# Side-chain swaps in a minibinder against tail tubular protein A

The starting design is a 77-residue minibinder that rests its first and third helices on a largely helical surface of the target, tail tubular protein A. All structures and binding effects here are computed, not measured.

Target sequence: MALASYSDLKTEIANYLGRDDLTSQIPTFIQLAEKRLERDLRIRHMLKVVEATTTAGDSTVGMPEDFLSMKDIHIESDPIRTLKFQSTSNFYRNARPNDRGVPVDYTLLGSEFKLAPTPDSAYTLRMVYYYQPDILSDSNPSNLFLANCPDLLLYGALAEAEPYLMNDERVQTWASLYDRGLASLRASDDDSEYPSSPMSITLATR

Starting binder: GPLSRLVKKLDRLDEDFKRRRGSGRELRRQAREFRREAERLAEEYRGDEGWRRTFELLVRHFEELEEEFERAERREQ

Predicted complex (target, then binder):
């Protein structure tokens, strides 16, 4: 079954629920599933790259509006200098108020990134981060989640719906299938360009 | 109930495969047995479309495992 659009997804959810009187509620179930995926999913398709320029004497850099979490941040230099994440408490525990230089650490505070030491010049920061996908709607009928993990949207939305229907076994099953699909997607995304598996070695010895 | 039991079987097969507990042939045989169980339950619930579709969903998941285990079995040969 191909779930190519928001309309297809709504129809499929209705089919699994086995009811035609919940049409107005299905968008809410989908929105809740999208919020769950925003918490649970960090895959390559959610990555964006942006550059920002620091200002001497200013320890802050603005956070993109669609920021979910940082993958990597470095100064574009030769050699490249990667910044290390610090918890907010560690960042400020180790702060040296008058220290200026090339930033080596960062933290997240509110809607900003904080850098330490405070930049002594304009540096180009390159950030690779996971972004919040656009939400699905009638006017926005496809997004990153529907394109890359339509089954997780389906299972997640069904899991959100079933408490209203008082059918706890089906809810548990859909929640379990969500967890299984999430684990599978994470494993698939974690696959890297490693050398051949032991299976290749076995074939070589025949 | 029978639905939750099937999900546990699905998870067990997946875990056994990842941990190399059993041959690809044996795991495929088990997946086929569980798929047929899910098919029988889907037929039993034919009067409730939502429940029938939920069992059919498990049928598809066991079918995917059968295919995965078949591919692994071929690589072992």
């Amino acid at each position: 079954m191909a779930l190519a659009s928001y309309s297809d997804l709504k129809t499929e959810i209705a089919n699994y629920l086995g009811r035609d009187d919940l049409t107005s509620q299905i968008p809410t179930f989908i929105q809740l599933a999208e919020k769950r995926l925003e918490r649970d999913l960090r895959i390559r398709h959610m990555l964006k790259v942006v550059e920002a320029t620091t200002t001497a004497g200013d320890s802050t850099v603005g956070m993109p509006e669609d920021f979910l979490s940082m993958k990597d941040i470095h100064i574009e230099s030769d050699p490249i200098r990667t910044l290390k994440f610090q918890s907010t408490s560690n960042f400020y525990r180790n702060a040296r108020p008058n220290d200026r230089g090339v930033p080596v650490d960062y933290t997240l505070l509110g809607s900003e990134f904080k850098l330490a030491p405070t930049p002594d010049s304009a540096y180009t920061l390159r950030m690779v981060y996971y972004y919040q996908p656009d939400i699905l709607s009638d006017s926005n009928p496809s997004n990153l989640f529907l394109a890359n993990c339509p089954d997780l949207l389906l299972y997640g939305a069904l899991a959100e719906a079933e408490p209203y229907l008082m059918n706890d076994e089906r809810v548990q099953t859909w929640a379990s299938l969500y967890d299984r699909g999430l684990a599978s997607l994470r494993a698939s995304d974690d696959d890297s360009e490693y050398p051949s598996s032991p299976m290749s070695i076995t074939l070589a010895t025949r | 109930g029978p639905l939750s039991r099937l999900v546990k079987k699905l998870d067990r097969l997946d875990e056994d495969f990842k941990r190399r507990r059993g041959s690809g042939r044996e795991l495929r045989r088990q997946a086929r047995e569980f798929r047929r169980e899910a098919e029988r339950l889907a037929e039993e619930y034919r009067g409730d479309e939502g429940w029938r579709r939920t069992f059919e969903l498990l049928v598809r998941h066991f079918e995917e495992l059968e295919e995965e285990f078949e591919r692994a079995e071929r690589r072992e040969q």

From binder helix 1, Leu3, Val7 and Leu10 run along the target from Glu169 to Arg180. Binder helix 3 makes the broader contact, with Trp51 through His61 covering a patch that includes target Tyr16, Tyr155, Trp174 and Leu177.

## 1. Leucine 10 to valine

Binder Leu10 rests against target Arg180. With valine there, predicted affinity stays about where it was. Val10 keeps the contact and binder Asp14 now also leans on that arginine, so leucine's extra length seems unnecessary. The starting design remains the current lead.

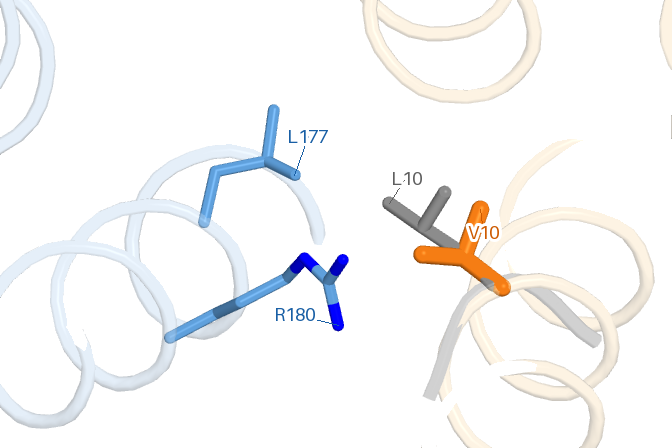
Leucine 10 to valine near target Leu177 and Arg180, with the old side chain gray, the new one orange and target residues blue. Each close-up shows one of several predicted models, with close polar atoms joined by dashes; some don't hold up in repeat predictions, and the text doesn't count them.

## 2. Leucine 3 to lysine, arginine 53 to proline, arginine 75 to proline

Binder Leu3 touches target Glu169, Arg170 and Thr173. Binder Arg53 forms a salt bridge with target Glu12, while binder Arg75 has no lasting partner. Versus the current lead, this mutant is predicted to bind far worse and is dropped. It cannot be placed reliably on the target. Two prolines could well disrupt helix 3, but no swap can be singled out.

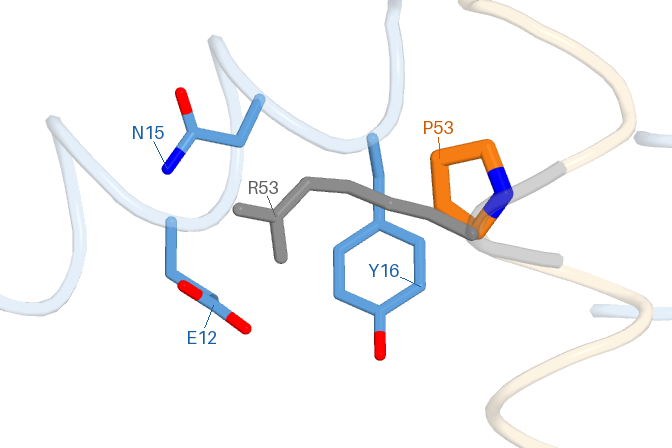
Arginine 53 to proline, overlaid on the earlier pose, near target Glu12, Asn15 and Tyr16.

## 3. Tryptophan 51 to alanine

Today's swap replaces binder Trp51, which lies against target Glu169 and Arg170. Predicted call: greatly reduces binding. No dependable pose emerges, suggesting that a methyl group cannot supply the broad surface of a ring. The lead is unchanged.

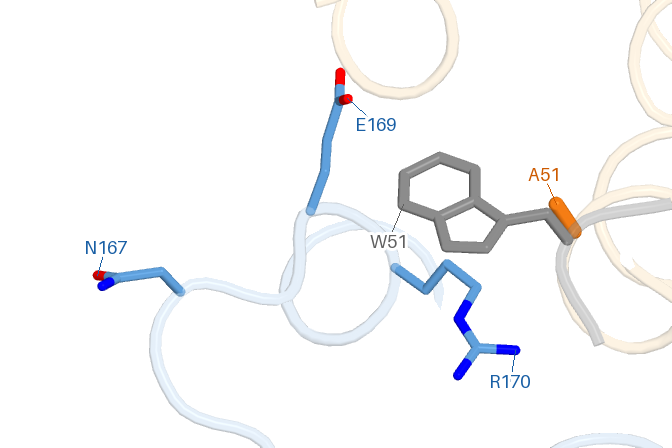
Tryptophan 51 to alanine near target Asn167, Glu169 and Arg170.

## 4. Aspartate 14 to valine, tryptophan 51 to tyrosine, leucine 57 to serine

Binder Asp14 salt-bridges target Arg180, binder Trp51 covers target Glu169 and Arg170, and binder Leu57 sits among target Tyr16, Tyr155 and Leu177. Under these swaps, predicted affinity goes up sharply, and the mutant becomes the current lead.

Ser57 hydrogen-bonds to both target tyrosines. Tyr51 keeps a ring on target Arg170 and hydrogen-bonds to target Asp168, while Val14 only grazes target Arg180. The new hydroxyls plausibly suit these polar partners, though the credit belongs to the three swaps as a set.

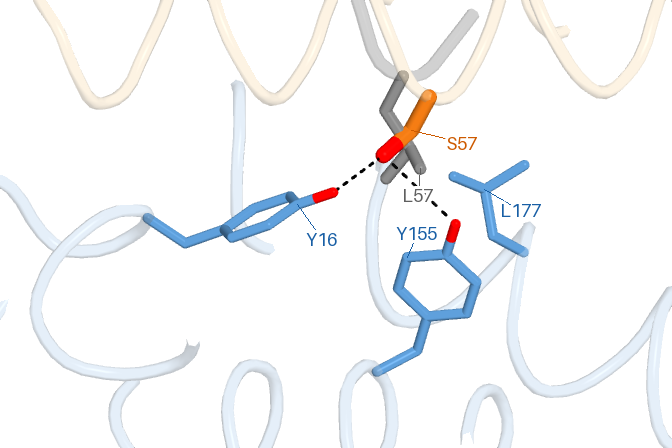
Leucine 57 to serine near target Tyr16, Tyr155 and Leu177.

## 5. Histidine 61 to asparagine

In the current lead, binder His61 lies against target Tyr155, Leu177 and Arg180. Asparagine seems to enhance predicted affinity, and this mutant takes over as the lead.

Asn61 leaves the tyrosine, keeps the other two contacts and hydrogen-bonds to target Arg180, which also gains a salt bridge from binder Glu64. Binder Gly1 loses a backbone hydrogen bond to target Glu169. The smaller amide may let the arginine settle between two polar partners.

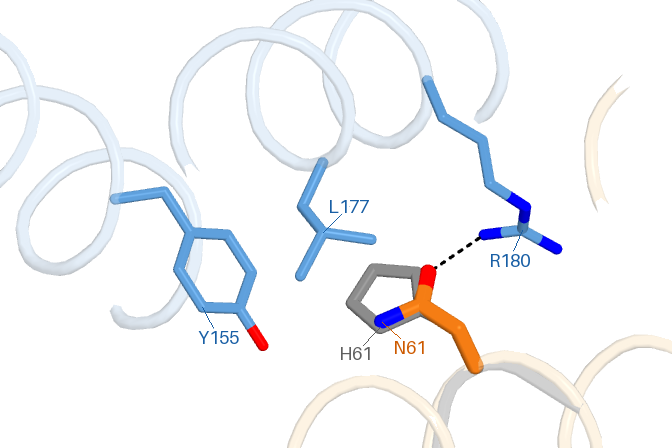
Histidine 61 to asparagine, with the old binder overlaid on the new pose, near target Tyr155, Leu177 and Arg180.

## 6. Leucine 65 to alanine

Binder Leu65 also leans on target Arg180. With alanine, computed affinity is essentially unchanged. Ala65 scarcely reaches the arginine, so this nonpolar contact probably contributes little. The lead keeps leucine.

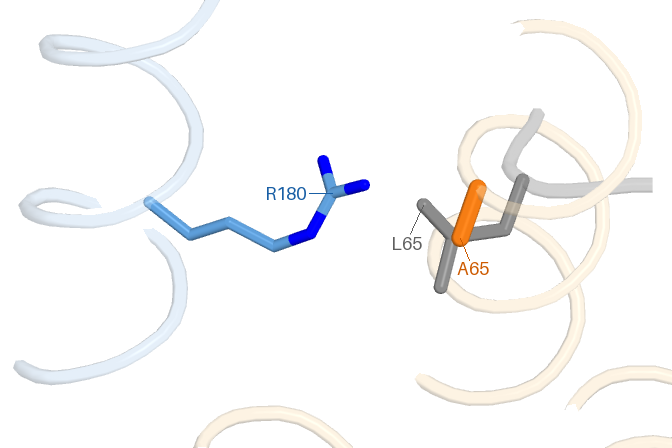
Leucine 65 to alanine beside target Arg180.

## 7. Glutamate 49 to arginine, leucine 65 to alanine, glutamate 68 to isoleucine

Binder Glu49 brushes target Asn15, binder Leu65 meets target Arg180, and binder Glu68 has no regular contact. Versus the current lead, the mutant is predicted to bind about equally well and is not kept.

The pose shifts. Arg49 hydrogen-bonds to target Asn15 and salt-bridges target Asp20, and Ile68 reaches target Leu203 and Ala204. Ala65 disengages, and binder Leu58 leaves target Thr173. Gains and losses may cancel, or may all be minor.

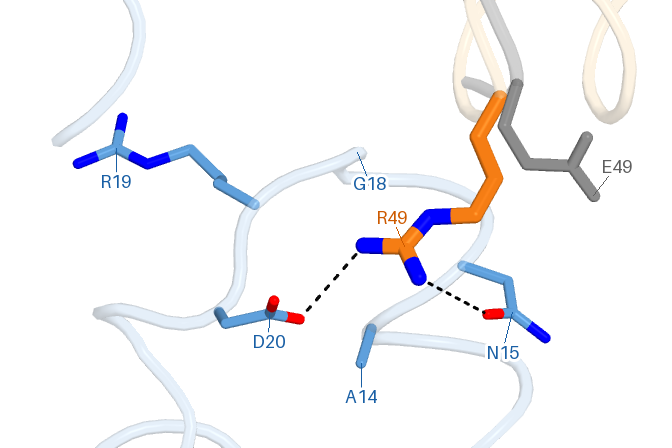
Glutamate 49 to arginine near target Asn15, Gly18 and Asp20.

## 8. Glutamate 49 to arginine

Today the swap at binder Glu49, which skims target Asn15, runs alone. Predicted call: does next to nothing to binding. Arg49 again bonds to target Asn15 and Asp20. Perhaps the cost of desolvating and ordering a long side chain offsets those bonds. The lead stands.

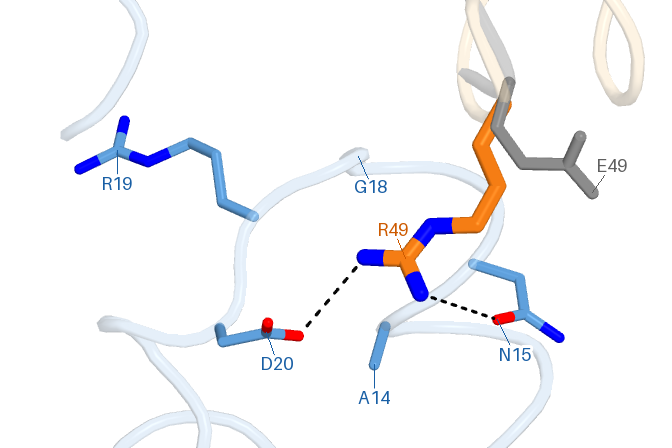
Glutamate 49 to arginine alone, near target Asn15, Gly18 and Asp20.

## 9. Valine 7 to leucine

Binder Val7 sits on target Thr173. Under this swap, modelled affinity holds steady. Leu7 meets target Gln172 and Ser176 instead, apparently an even trade along the same helix. The lead keeps valine.

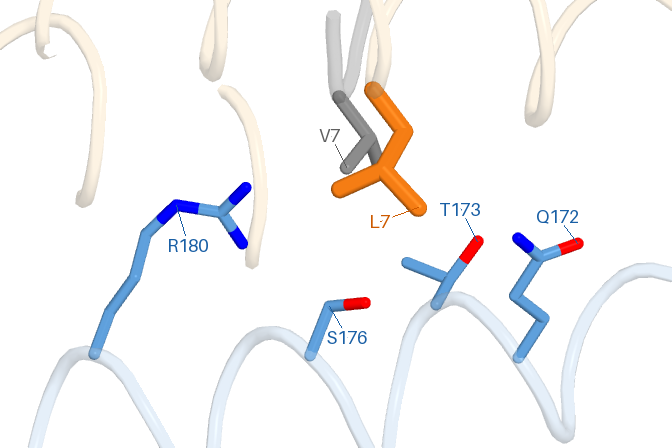
Valine 7 to leucine near target Gln172, Thr173 and Ser176.

## 10. Glycine 50 to tryptophan, arginine 53 to leucine, threonine 54 to tryptophan

Binder Gly50 lightly touches target Asn15, Tyr16 and Arg170, and binder Arg53 pairs with target Glu12. Binder Thr54 nestles against target Arg170, Thr173 and Trp174, hydrogen-bonding to the last. These swaps seem to diminish predicted affinity severely and are discarded. The binding pose is unresolved. Two bulky rings probably crowd a close-fitting region, and leucine cannot form a salt bridge.

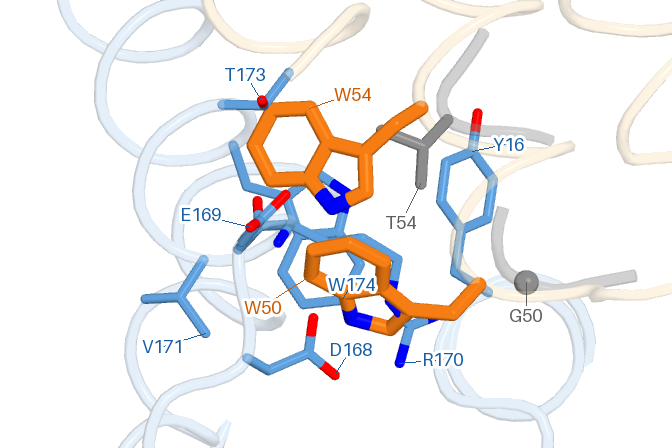
Threonine 54 and glycine 50 to tryptophan, overlaid on the earlier pose, near target Tyr16, Arg170, Thr173 and Trp174.

## 11. Arginine 20 to isoleucine, serine 57 to histidine, leucine 65 to phenylalanine

Binder Arg20, in a loop, has no stable target contact. Binder Ser57 bridges target Tyr16 and Tyr155, and binder Leu65 touches target Arg180. With these swaps, predicted affinity falls steeply, so the lead stays. No trustworthy pose results. Histidine may fit poorly between the tyrosines, although the other swaps could contribute.

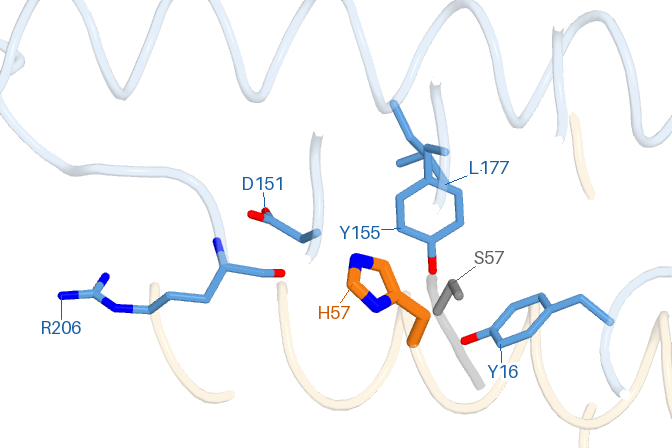
Serine 57 to histidine near target Tyr16, Tyr155 and Leu177.

## 12. Arginine 71 to glutamate

Binder Arg71, late in helix 3, has no consistent target partner. Versus the current lead, the mutant is expected to bind about as well and is not adopted. Glu71 finds no partner either, which likely explains why reversing the charge is tolerated.

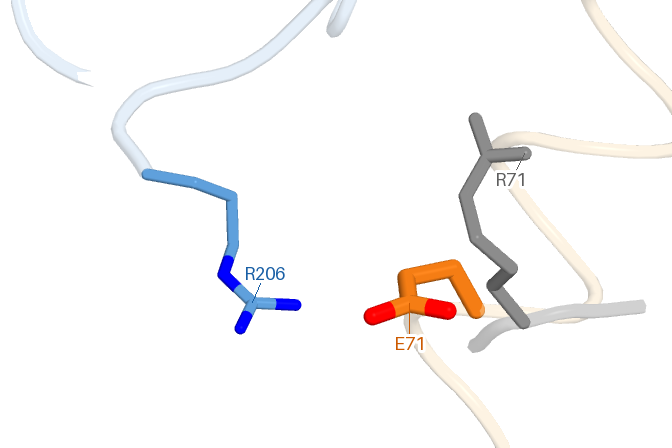
Arginine 71 to glutamate, shown with target Arg206.

## 13. Tyrosine 51 to phenylalanine

Today's mutant removes the hydroxyl of binder Tyr51, which rests on target Arg170. Predicted call: reduces binding. Phe51 rests on the same arginine, so the contacts do not explain the drop. The hydroxyl's bond to target Asp168 in mutant 4 offers a hint, but is not seen in the current lead. Tyrosine stays.

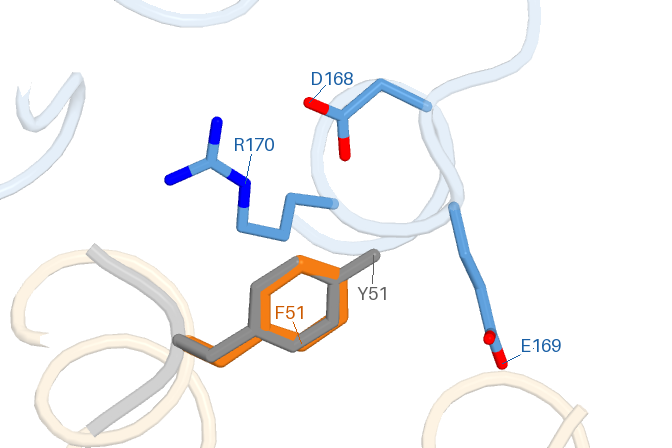
Tyrosine 51 to phenylalanine near target Asp168, Glu169 and Arg170.

## 14. Leucine 10 to isoleucine, arginine 20 to glutamate, leucine 65 to isoleucine

Binder Leu10 and Leu65 both touch target Arg180, while binder Arg20 is unengaged. Under these swaps, computed affinity holds roughly level, and the lead is retained. Ile10 keeps its contact, but Glu20 and Ile65 make no lasting ones. Target Arg180 loses its packing with binder Asn61 and its salt bridge with binder Glu64. Binder Leu58 picks up target Leu177, possibly compensating.

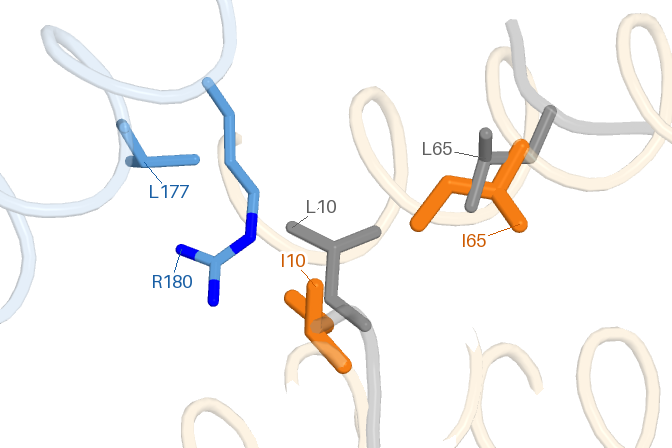
Leucines 10 and 65 to isoleucine near target Leu177 and Arg180.

## 15. Threonine 54 to alanine, serine 57 to isoleucine, glutamate 68 to phenylalanine

Binder Thr54 hydrogen-bonds to target Trp174, and binder Ser57 to target Tyr16 and Tyr155. Binder Glu68 is unpaired. The combination seems to cut predicted affinity drastically and is set aside. Its placement is uncertain. Removing both hydroxyls is a plausible cause, though none of these swaps is tested alone.

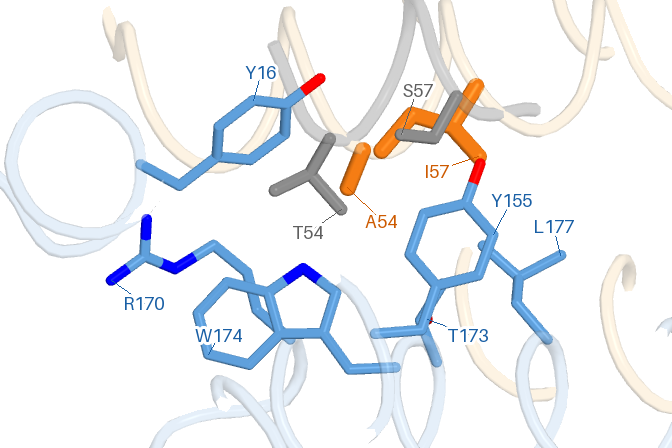
Serine 57 to isoleucine and threonine 54 to alanine near target Tyr16, Tyr155 and Trp174.

## 16. Arginine 53 to tyrosine

Binder Arg53 lies along target Asn15 and Tyr16 and salt-bridges target Glu12. With tyrosine, predicted affinity falls a long way, so arginine stays. Tyr53 preserves the packing but lacks the salt bridge, and binder Asn61 stops packing against target Arg180. The missing charge pair is the likeliest reason.

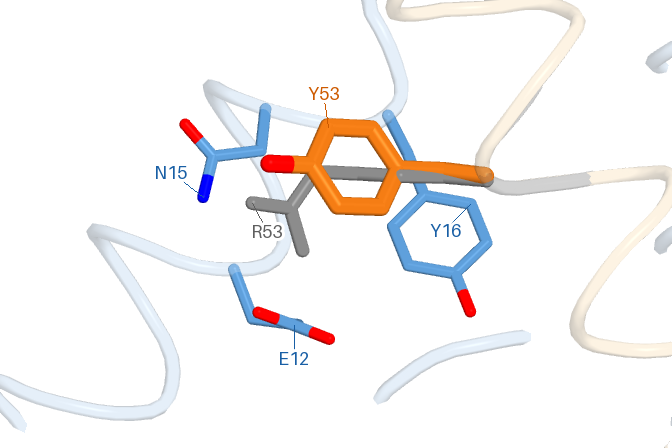
Arginine 53 to tyrosine near target Glu12, Asn15 and Tyr16.

## What the target wants

The best design is mutant 5, predicted to bind far better than the start, with a confidently modelled interface. It carries aspartate 14 to valine, tryptophan 51 to tyrosine, leucine 57 to serine and histidine 61 to asparagine.

Final binder: GPLSRLVKKLDRLVEDFKRRRGSGRELRRQAREFRREAERLAEEYRGDEGYRRTFESLVRNFEELEEEFERAERREQ

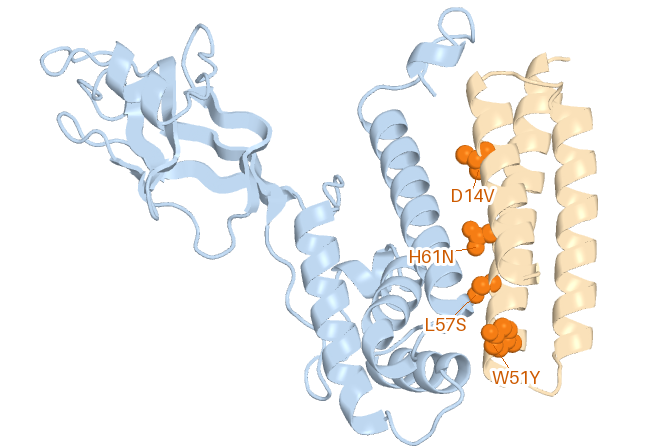
The final complex, with the target pale blue, the binder pale orange and side chains that differ from the start as orange spheres.

The predictions favor an interface carried by binder helix 3. Position 51 calls for a ring against target Arg170, with tyrosine preferred to phenylalanine, and position 53 for arginine facing target Glu12. Small hydroxyl side chains appear to suit position 54, by target Trp174, and position 57, by target Tyr16 and Tyr155, although that evidence comes from combined swaps. At 61, asparagine is favored over histidine beside target Arg180.

Binder positions 7, 10, 20, 49, 65, 68 and 71 each accept some change without predicted gain, even when new contacts form. The predictions argue against removing the ring at 51 or the charge at 53 and, more tentatively, against prolines in helix 3 or bulky side chains at 50, 54 and 57.